Side-chain replacements in an antibody Fv against a Pseudoxanthobacter phosphatase

The target was a protein-tyrosine-phosphatase from Pseudoxanthobacter.

Target sequence: MSRVSVLFVCARNAGLSIMAEAYLNHLGLPGFRAFSAGVEPADTVHPRALETLAGAGLSTERLEPKPLELFAFDLAPEPDVVVALGPKVLGVAEPAWRSPPRRLAWLIEDPLGKGGRRAFAEAYDAVRRRVDHALAGARFAPAGGLMVPA

Starting Fv, with heavy (HC) and light (LC) chains each numbered sequentially: VH: QVQLVQSGGEVKKPGASVKVSCKASGYTSTRQIFSWVRQAPGQGLEWMGWIGQNYNRSKYAQKVQGRVSMTIDTHTSTANMELRSLRSDDTAVYYCAKYEKVTKPSSGGTKTEVWGQGTTVTVSS VL: DVVMTQSPLSLPVTLGQPASISCRSSQSLDEDSGFNFFSWFQQRPGQSPRRLIYKISNRASGVPDRFSGSGSGTDFTLKISRVEAEDVGVYYCMQLHLSHMTFGGGTKVEIK

Folding the sequences together gives this model.
Amino acid sequence: MSRVSVLFVCARNAGLSIMAEAYLNHLGLPGFRAFSAGVEPADTVHPRALETLAGAGLSTERLEPKPLELFAFDLAPEPDVVVALGPKVLGVAEPAWRSPPRRLAWLIEDPLGKGGRRAFAEAYDAVRRRVDHALAGARFAPAGGLMVPA
Amino acid sequence: QVQLVQSGGEVKKPGASVKVSCKASGYTSTRQIFSWVRQAPGQGLEWMGWIGQNYNRSKYAQKVQGRVSMTIDTHTSTANMELRSLRSDDTAVYYCAKYEKVTKPSSGGTKTEVWGQGTTVTVSS
Amino acid sequence: DVVMTQSPLSLPVTLGQPASISCRSSQSLDEDSGFNFFSWFQQRPGQSPRRLIYKISNRASGVPDRFSGSGSGTDFTLKISRVEAEDVGVYYCMQLHLSHMTFGGGTKVEIK
């Protein structure tokens, strides 16, 4: 059974994209696997993002900021879907994918600017709603591809 | 068919710097990524770091952090690794490697992993 | 830092007999993840390394089926079902963790 691979991209890979990766993987859907990357990745995941995920009962294991270039390695995942989280990452240069992914853009306010607990909680809720909506509407299905049961 | 050809061996004194080049020839993508690995005489493989072509993003091994710089010259498809403040325990064979994705394999198969021949750097007084 | 411990360090083997090499990682691998770089490399005398096994158990192109990889979590194994003369060399495990690659110390396989 093939999995749909979803790559969440933001600028720093320390807030939004980390929380999106953690949430989708938390759902435990056998047909899906999430990853994240940044164009200019931070050194560490923001502490408020980790606090928010832990408070929601999500695993924070193996969450790390990583450059989009890491996905150029031949052993790295091939995304079926690439999700741009915010305007700063629209049109960024990507690794040469073997097959073109479906592309989504979610314009969610980046909590890294404000940095407060409420900003991160609101960003997490926005990410969660977007993921749930995409699953319900089959927005993660590959272009012209078969729907994978949840 | 991609080949990696490295610069020739070098003898250096402690405190000097060395720059090892690794030129990719043949068909290459526009999104190259190189890894550097060294091997001291009689010892195992030691990863030094990797660098990606776009945005010049790199990660360096802790042991060489602060003394190493890696670059890719996209015009010549050449990866460079510079190691500064050389010590005798930097004596090693230095390898470059590529493991980039290929969007469409040609008929007859495409090998995606390529290693250079190695460059011997000797650090002695 | 990740530590990759191989055993044995030296493995003399009779031609045609099996060989088994162990690798233990200080950091657990999420093998169900699609993001898995765990590999075995071979370095023949005087040659550059080459990848034999990727993602724990997949043979790289051109690698004979006498090579097999297995394992999970922190414990991994490379097996050679029938050692041939060309298999002489040093074998290394490798893992990616937190964007860093770490090699094991190596296992020298030689014919006794």

All structures and binding outcomes were computed, not measured.

The first variant was HC E100D+K101W. HC Lys101 had hydrogen-bonded to the target backbone and formed a salt bridge with target Glu78, while HC Glu100 grazed Ala72 and Asp74 (residues without a chain label are the target's). Against the incumbent, here the starting design, the variant ranked far lower for predicted binding. The tryptophan packed on Ala72, Pro95 and Ala96, and the pose shifted. Losing the lysine's charge and hydrogen bonds was the likely cause.

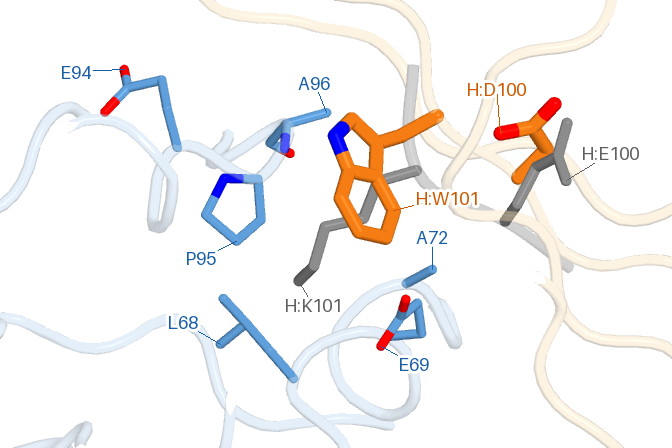
HC E100D+K101W near Ala72, Pro95 and Ala96, with the old binder overlaid on the new pose, old side chains gray, new ones orange and target residues blue. Each close-up shows one of several predicted models, with close polar atoms joined by dashes; the text counts only contacts that most of the models share.

In LC D32I+F37L, the aspartate had formed salt bridges with Arg3 and Arg33, and the phenylalanine had packed on Phe73, Leu75 and Ala76. The pair was predicted to disfavor complex formation. The isoleucine only brushed Arg33, and the leucine retained just Leu75. Removing an acid from beside these arginines plausibly contributed.

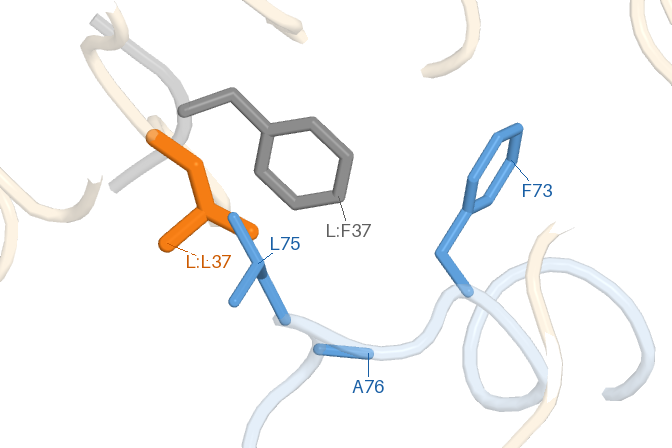
LC F37L beside Phe73, Leu75 and Ala76.

HC R31S+Y99H replaced an arginine that had contacted Glu94 and Pro95, and a tyrosine that had packed on Phe73 and bonded backbone to backbone with Asp74. It enhanced predicted affinity and became the incumbent. The histidine preserved the tyrosine's contacts, while the serine kept Pro95 and hydrogen-bonded to the Ala96 backbone. A small polar residue may have suited this loop better, although neither replacement was tested alone.

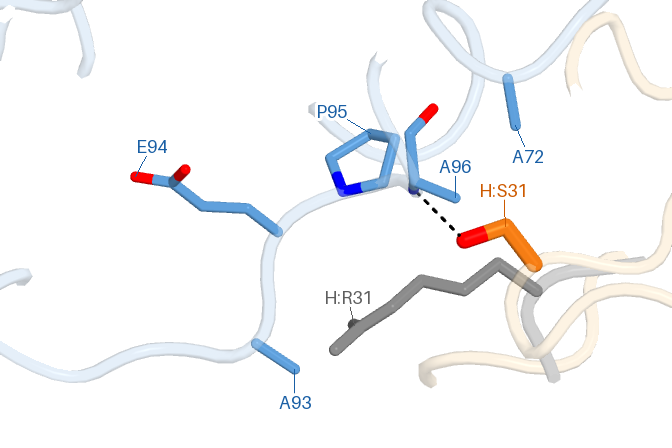
HC R31S beside Glu94, Pro95 and Ala96.

LC F35Y+F37L altered two light-chain rings. In the incumbent, LC Phe35 lay against Lys66, Leu70, Phe71 and Pro77, and LC Phe37 against Leu75. The variant was predicted to be affinity-reducing. The leucine kept Leu75, but the tyrosine hydrogen-bonded to Glu21 and the Ser36 backbone, leaving Leu70, Phe71 and Pro77. Its hydroxyl may have drawn the ring off that hydrophobic patch.

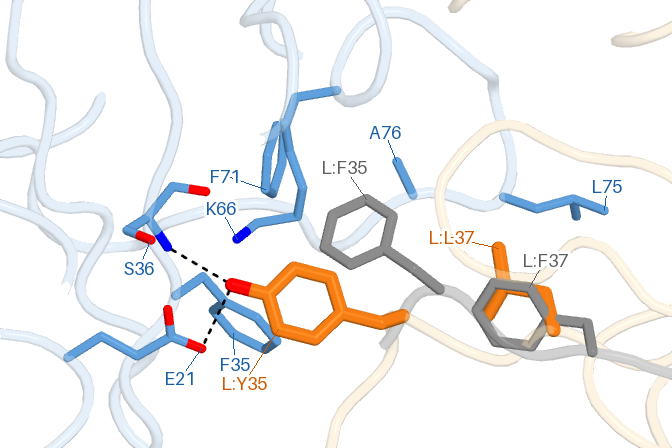
LC F35Y+F37L with Glu21, Ser36, Phe71 and Leu75.

LC F35L+L98Y changed the same LC Phe35, together with a leucine that had packed on Glu64, Lys66 and Leu70. Modelling indicated a loss in affinity. LC Leu35 kept the phenylalanine's partners, whereas LC Tyr98 gave up Leu70 and bonded to the Arg62 backbone. Some heavy-chain backbone bonds to Glu69 also disappeared. Looser hydrophobic packing was one possible explanation.

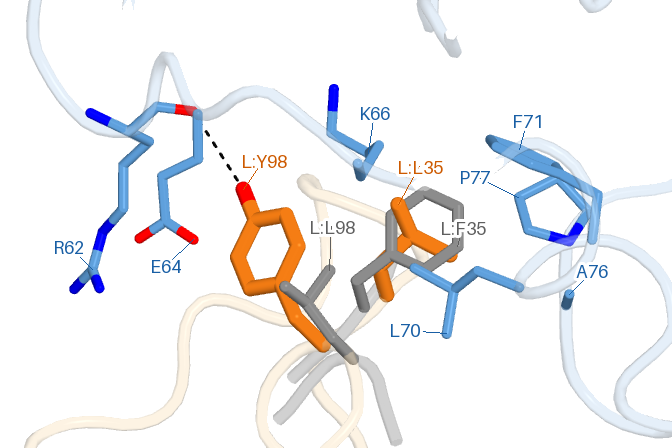
LC F35L+L98Y with Arg62, Glu64, Lys66 and Leu70.

In HC R57I+G108Q, the arginine had bonded to the Val39 backbone, packed on Pro67 and formed a salt bridge with Glu69; the glycine had no lasting contact. With these replacements, predicted binding stayed about level, and the incumbent was retained. The isoleucine packed on Pro67 and Glu69, and the glutamine made no stable contact, suggesting that the salt bridge was dispensable.

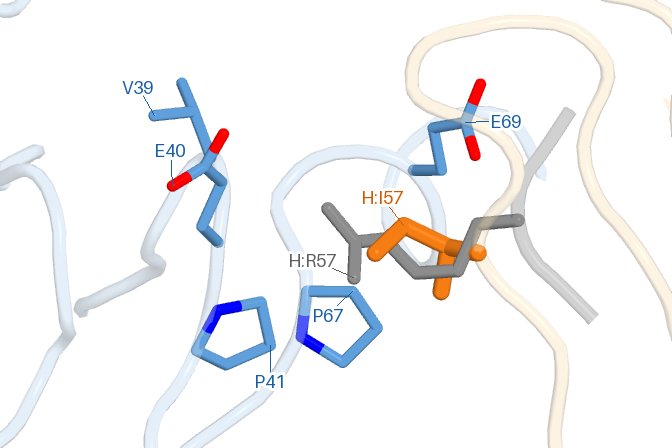
HC R57I beside Val39, Pro67 and Glu69.

LC F37G+S39A replaced the ring resting on Leu75 and a serine that grazed the same residue. The variant ranked far below the incumbent for predicted binding. The glycine scarcely reached Leu75, the alanine had no stable contact, and several heavy-chain interactions were lost. Deleting the ring probably left Leu75 poorly covered and may have loosened the loop.

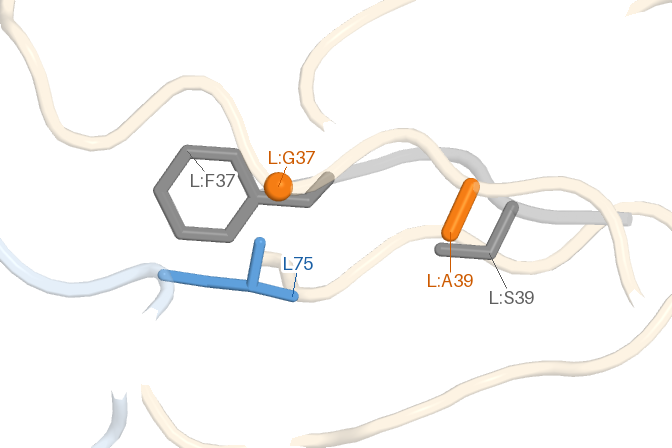
LC F37G+S39A beside Leu75.

HC G52N+T112Y changed residues in only marginal contact with Glu69 and Asp74, respectively. The pair was predicted to disfavor complex formation strongly. The tyrosine remained marginal, while the asparagine packed on Glu69 and nearby HC Asn54 lost its backbone bond to that residue. A side chain at HC position 52 may have crowded the glutamate.

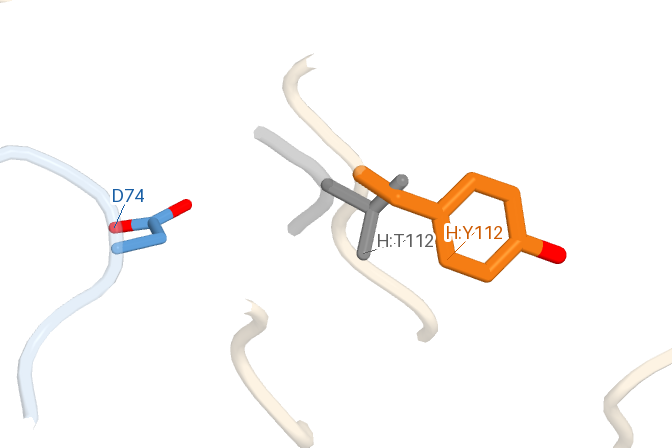
HC T112Y beside Asp74.

HC R57T+K111N again replaced the arginine contacting Val39, Pro67 and Glu69, along with a lysine that had no lasting target contact. It enhanced predicted affinity and was carried forward. The threonine packed on Pro67 and hydrogen-bonded to Glu69 through both backbone and side chain; the asparagine stayed out of contact. A compact residue may have let the loop settle around Glu69, though the second replacement could also have contributed.

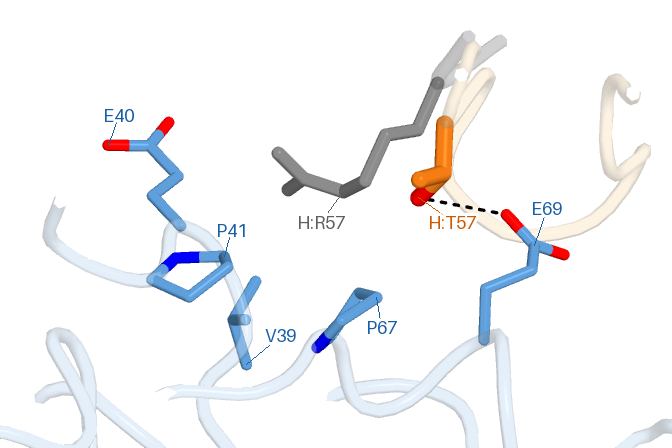
HC R57T beside Val39, Pro67 and Glu69.

In HC N54L + LC L96Q, the asparagine had hydrogen-bonded to Glu69 and the Glu94 backbone, and the leucine had packed on Leu70. The variant was predicted to be roughly affinity-neutral and was not adopted. HC Leu54 kept the backbone bond to Glu69 and packed along Ala93 to Pro95, while LC Gln96 moved to Phe73. New packing may have offset the lost contacts.

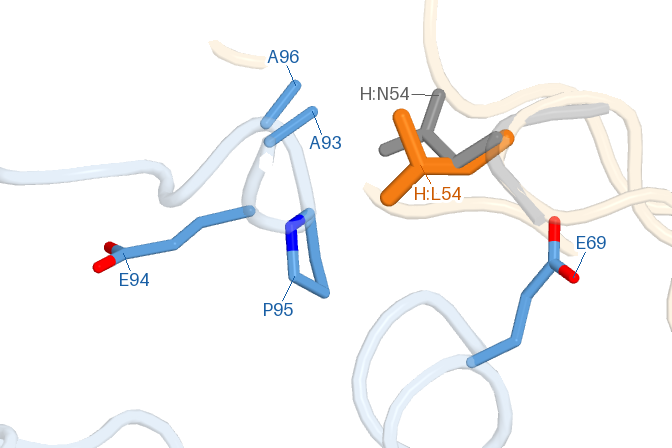
HC N54L with Glu69, Ala93, Glu94 and Pro95.

HC Y55L + LC F37I exchanged two rings for aliphatic side chains. The tyrosine had contacted Leu68, Glu69, Ala93 and Pro95, and the phenylalanine Phe73, Leu75 and Ala76. Modelling showed essentially no change in affinity, so the incumbent stood. The leucine retained Leu68, Ala93 and the backbone bond to Glu69, and the isoleucine retained Leu75. Neither position appeared to require a ring.

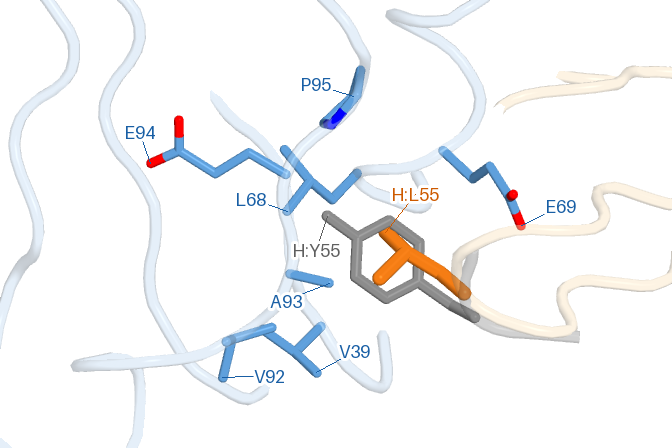
HC Y55L with Leu68, Glu69, Ala93 and Pro95.

HC G52Y+Y55F changed the glycine bordering Glu69 and the tyrosine whose hydrogen bonds included one to the Ala93 backbone. Predicted binding fell sharply. HC Tyr52 pressed on Glu69 and Ala72, HC Phe55 kept only Ala93, and HC residues 53 to 55 lost their backbone bonds to Glu69. Since leucine had been tolerated at HC position 55, crowding at HC position 52 was the likelier cause.

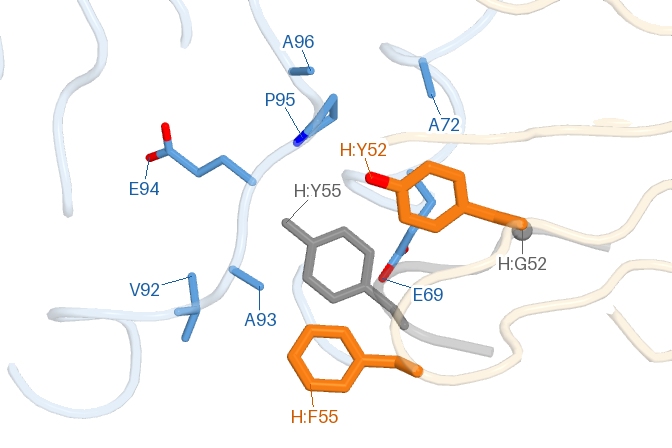
HC G52Y+Y55F with Glu69, Ala72 and Ala93.

In HC T57S + LC S33N, the threonine had engaged Pro67 and Glu69, and the serine's backbone had bonded to Arg33. The variant ranked about equally for predicted binding and was not kept. HC Ser57 retained only packing on Glu69, while LC Asn33 kept the Arg33 bond and added Arg62. Either these changes compensated, or the threonine's hydrogen bonds mattered little.

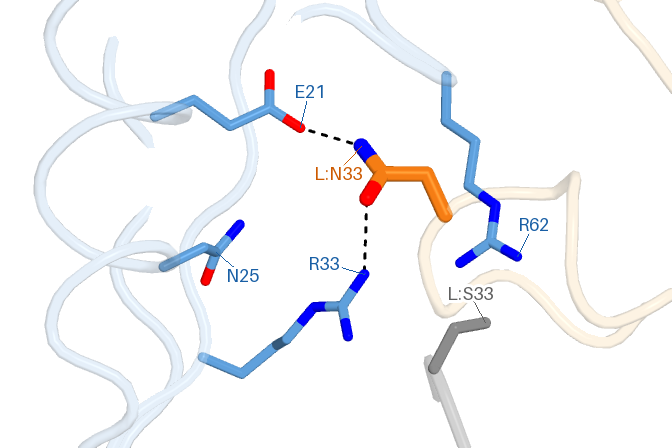
LC S33N near Arg33 and Arg62, with the old binder overlaid on the new pose.

LC L29F+F37E replaced a leucine that brushed Arg62 and the ring covering Phe73, Leu75 and Ala76. The pair was predicted to disfavor complex formation. LC Phe29 made no stable contact, and the glutamate retained only Leu75. Isoleucine had been tolerated with that same partner, so placing a charge against a hydrophobic surface was the more plausible penalty.

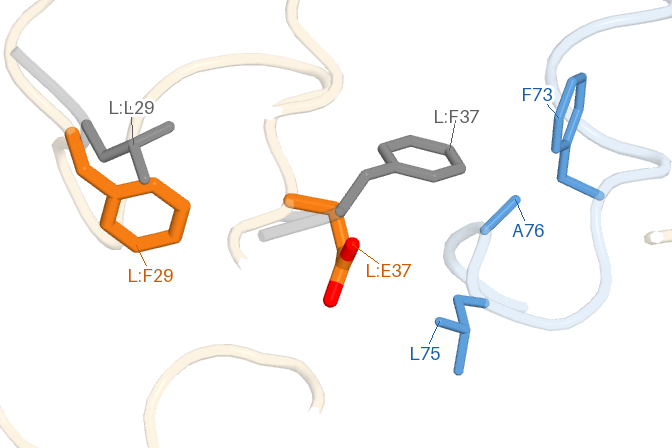
LC L29F+F37E with Phe73, Leu75 and Ala76.

The best design carried HC R31S+Y99H+R57T+K111N and ranked above the start for predicted binding, with a confidently modelled interface.

Final sequence: VH: QVQLVQSGGEVKKPGASVKVSCKASGYTSTSQIFSWVRQAPGQGLEWMGWIGQNYNTSKYAQKVQGRVSMTIDTHTSTANMELRSLRSDDTAVYYCAKHEKVTKPSSGGTNTEVWGQGTTVTVSS VL: DVVMTQSPLSLPVTLGQPASISCRSSQSLDEDSGFNFFSWFQQRPGQSPRRLIYKISNRASGVPDRFSGSGSGTDFTLKISRVEAEDVGVYYCMQLHLSHMTFGGGTKVEIK

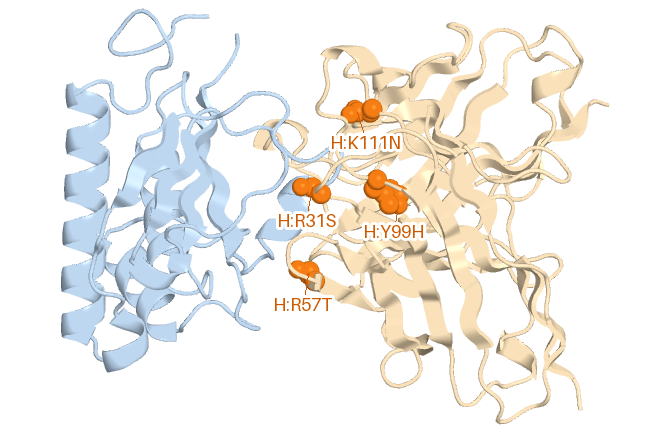
The final complex, with the target pale blue, the binder pale orange and side chains differing from the start as orange spheres.

Because replacements came in pairs, individual preferences remained inferences. The predictions favored a binder that enclosed Glu69 with backbone hydrogen bonds from HC residues 53 to 57, with glycine at HC 52 and a compact threonine at HC 57. They also favored lysine at HC 101, facing Glu78 and the target backbone, and serine at HC 31 combined with histidine at HC 99. The hydrophobic surface from Leu70 to Pro77 was covered by HC Ile33 and Trp50, which were never varied, and by LC Phe35 and Phe37. Isoleucine appeared acceptable at LC 37, although both variants with leucine there ranked lower. The predictions argued against added bulk at HC 52, tryptophan at HC 101, glycine or glutamate at LC 37 and, more tentatively, replacing LC Phe35 or removing the acid at LC 32.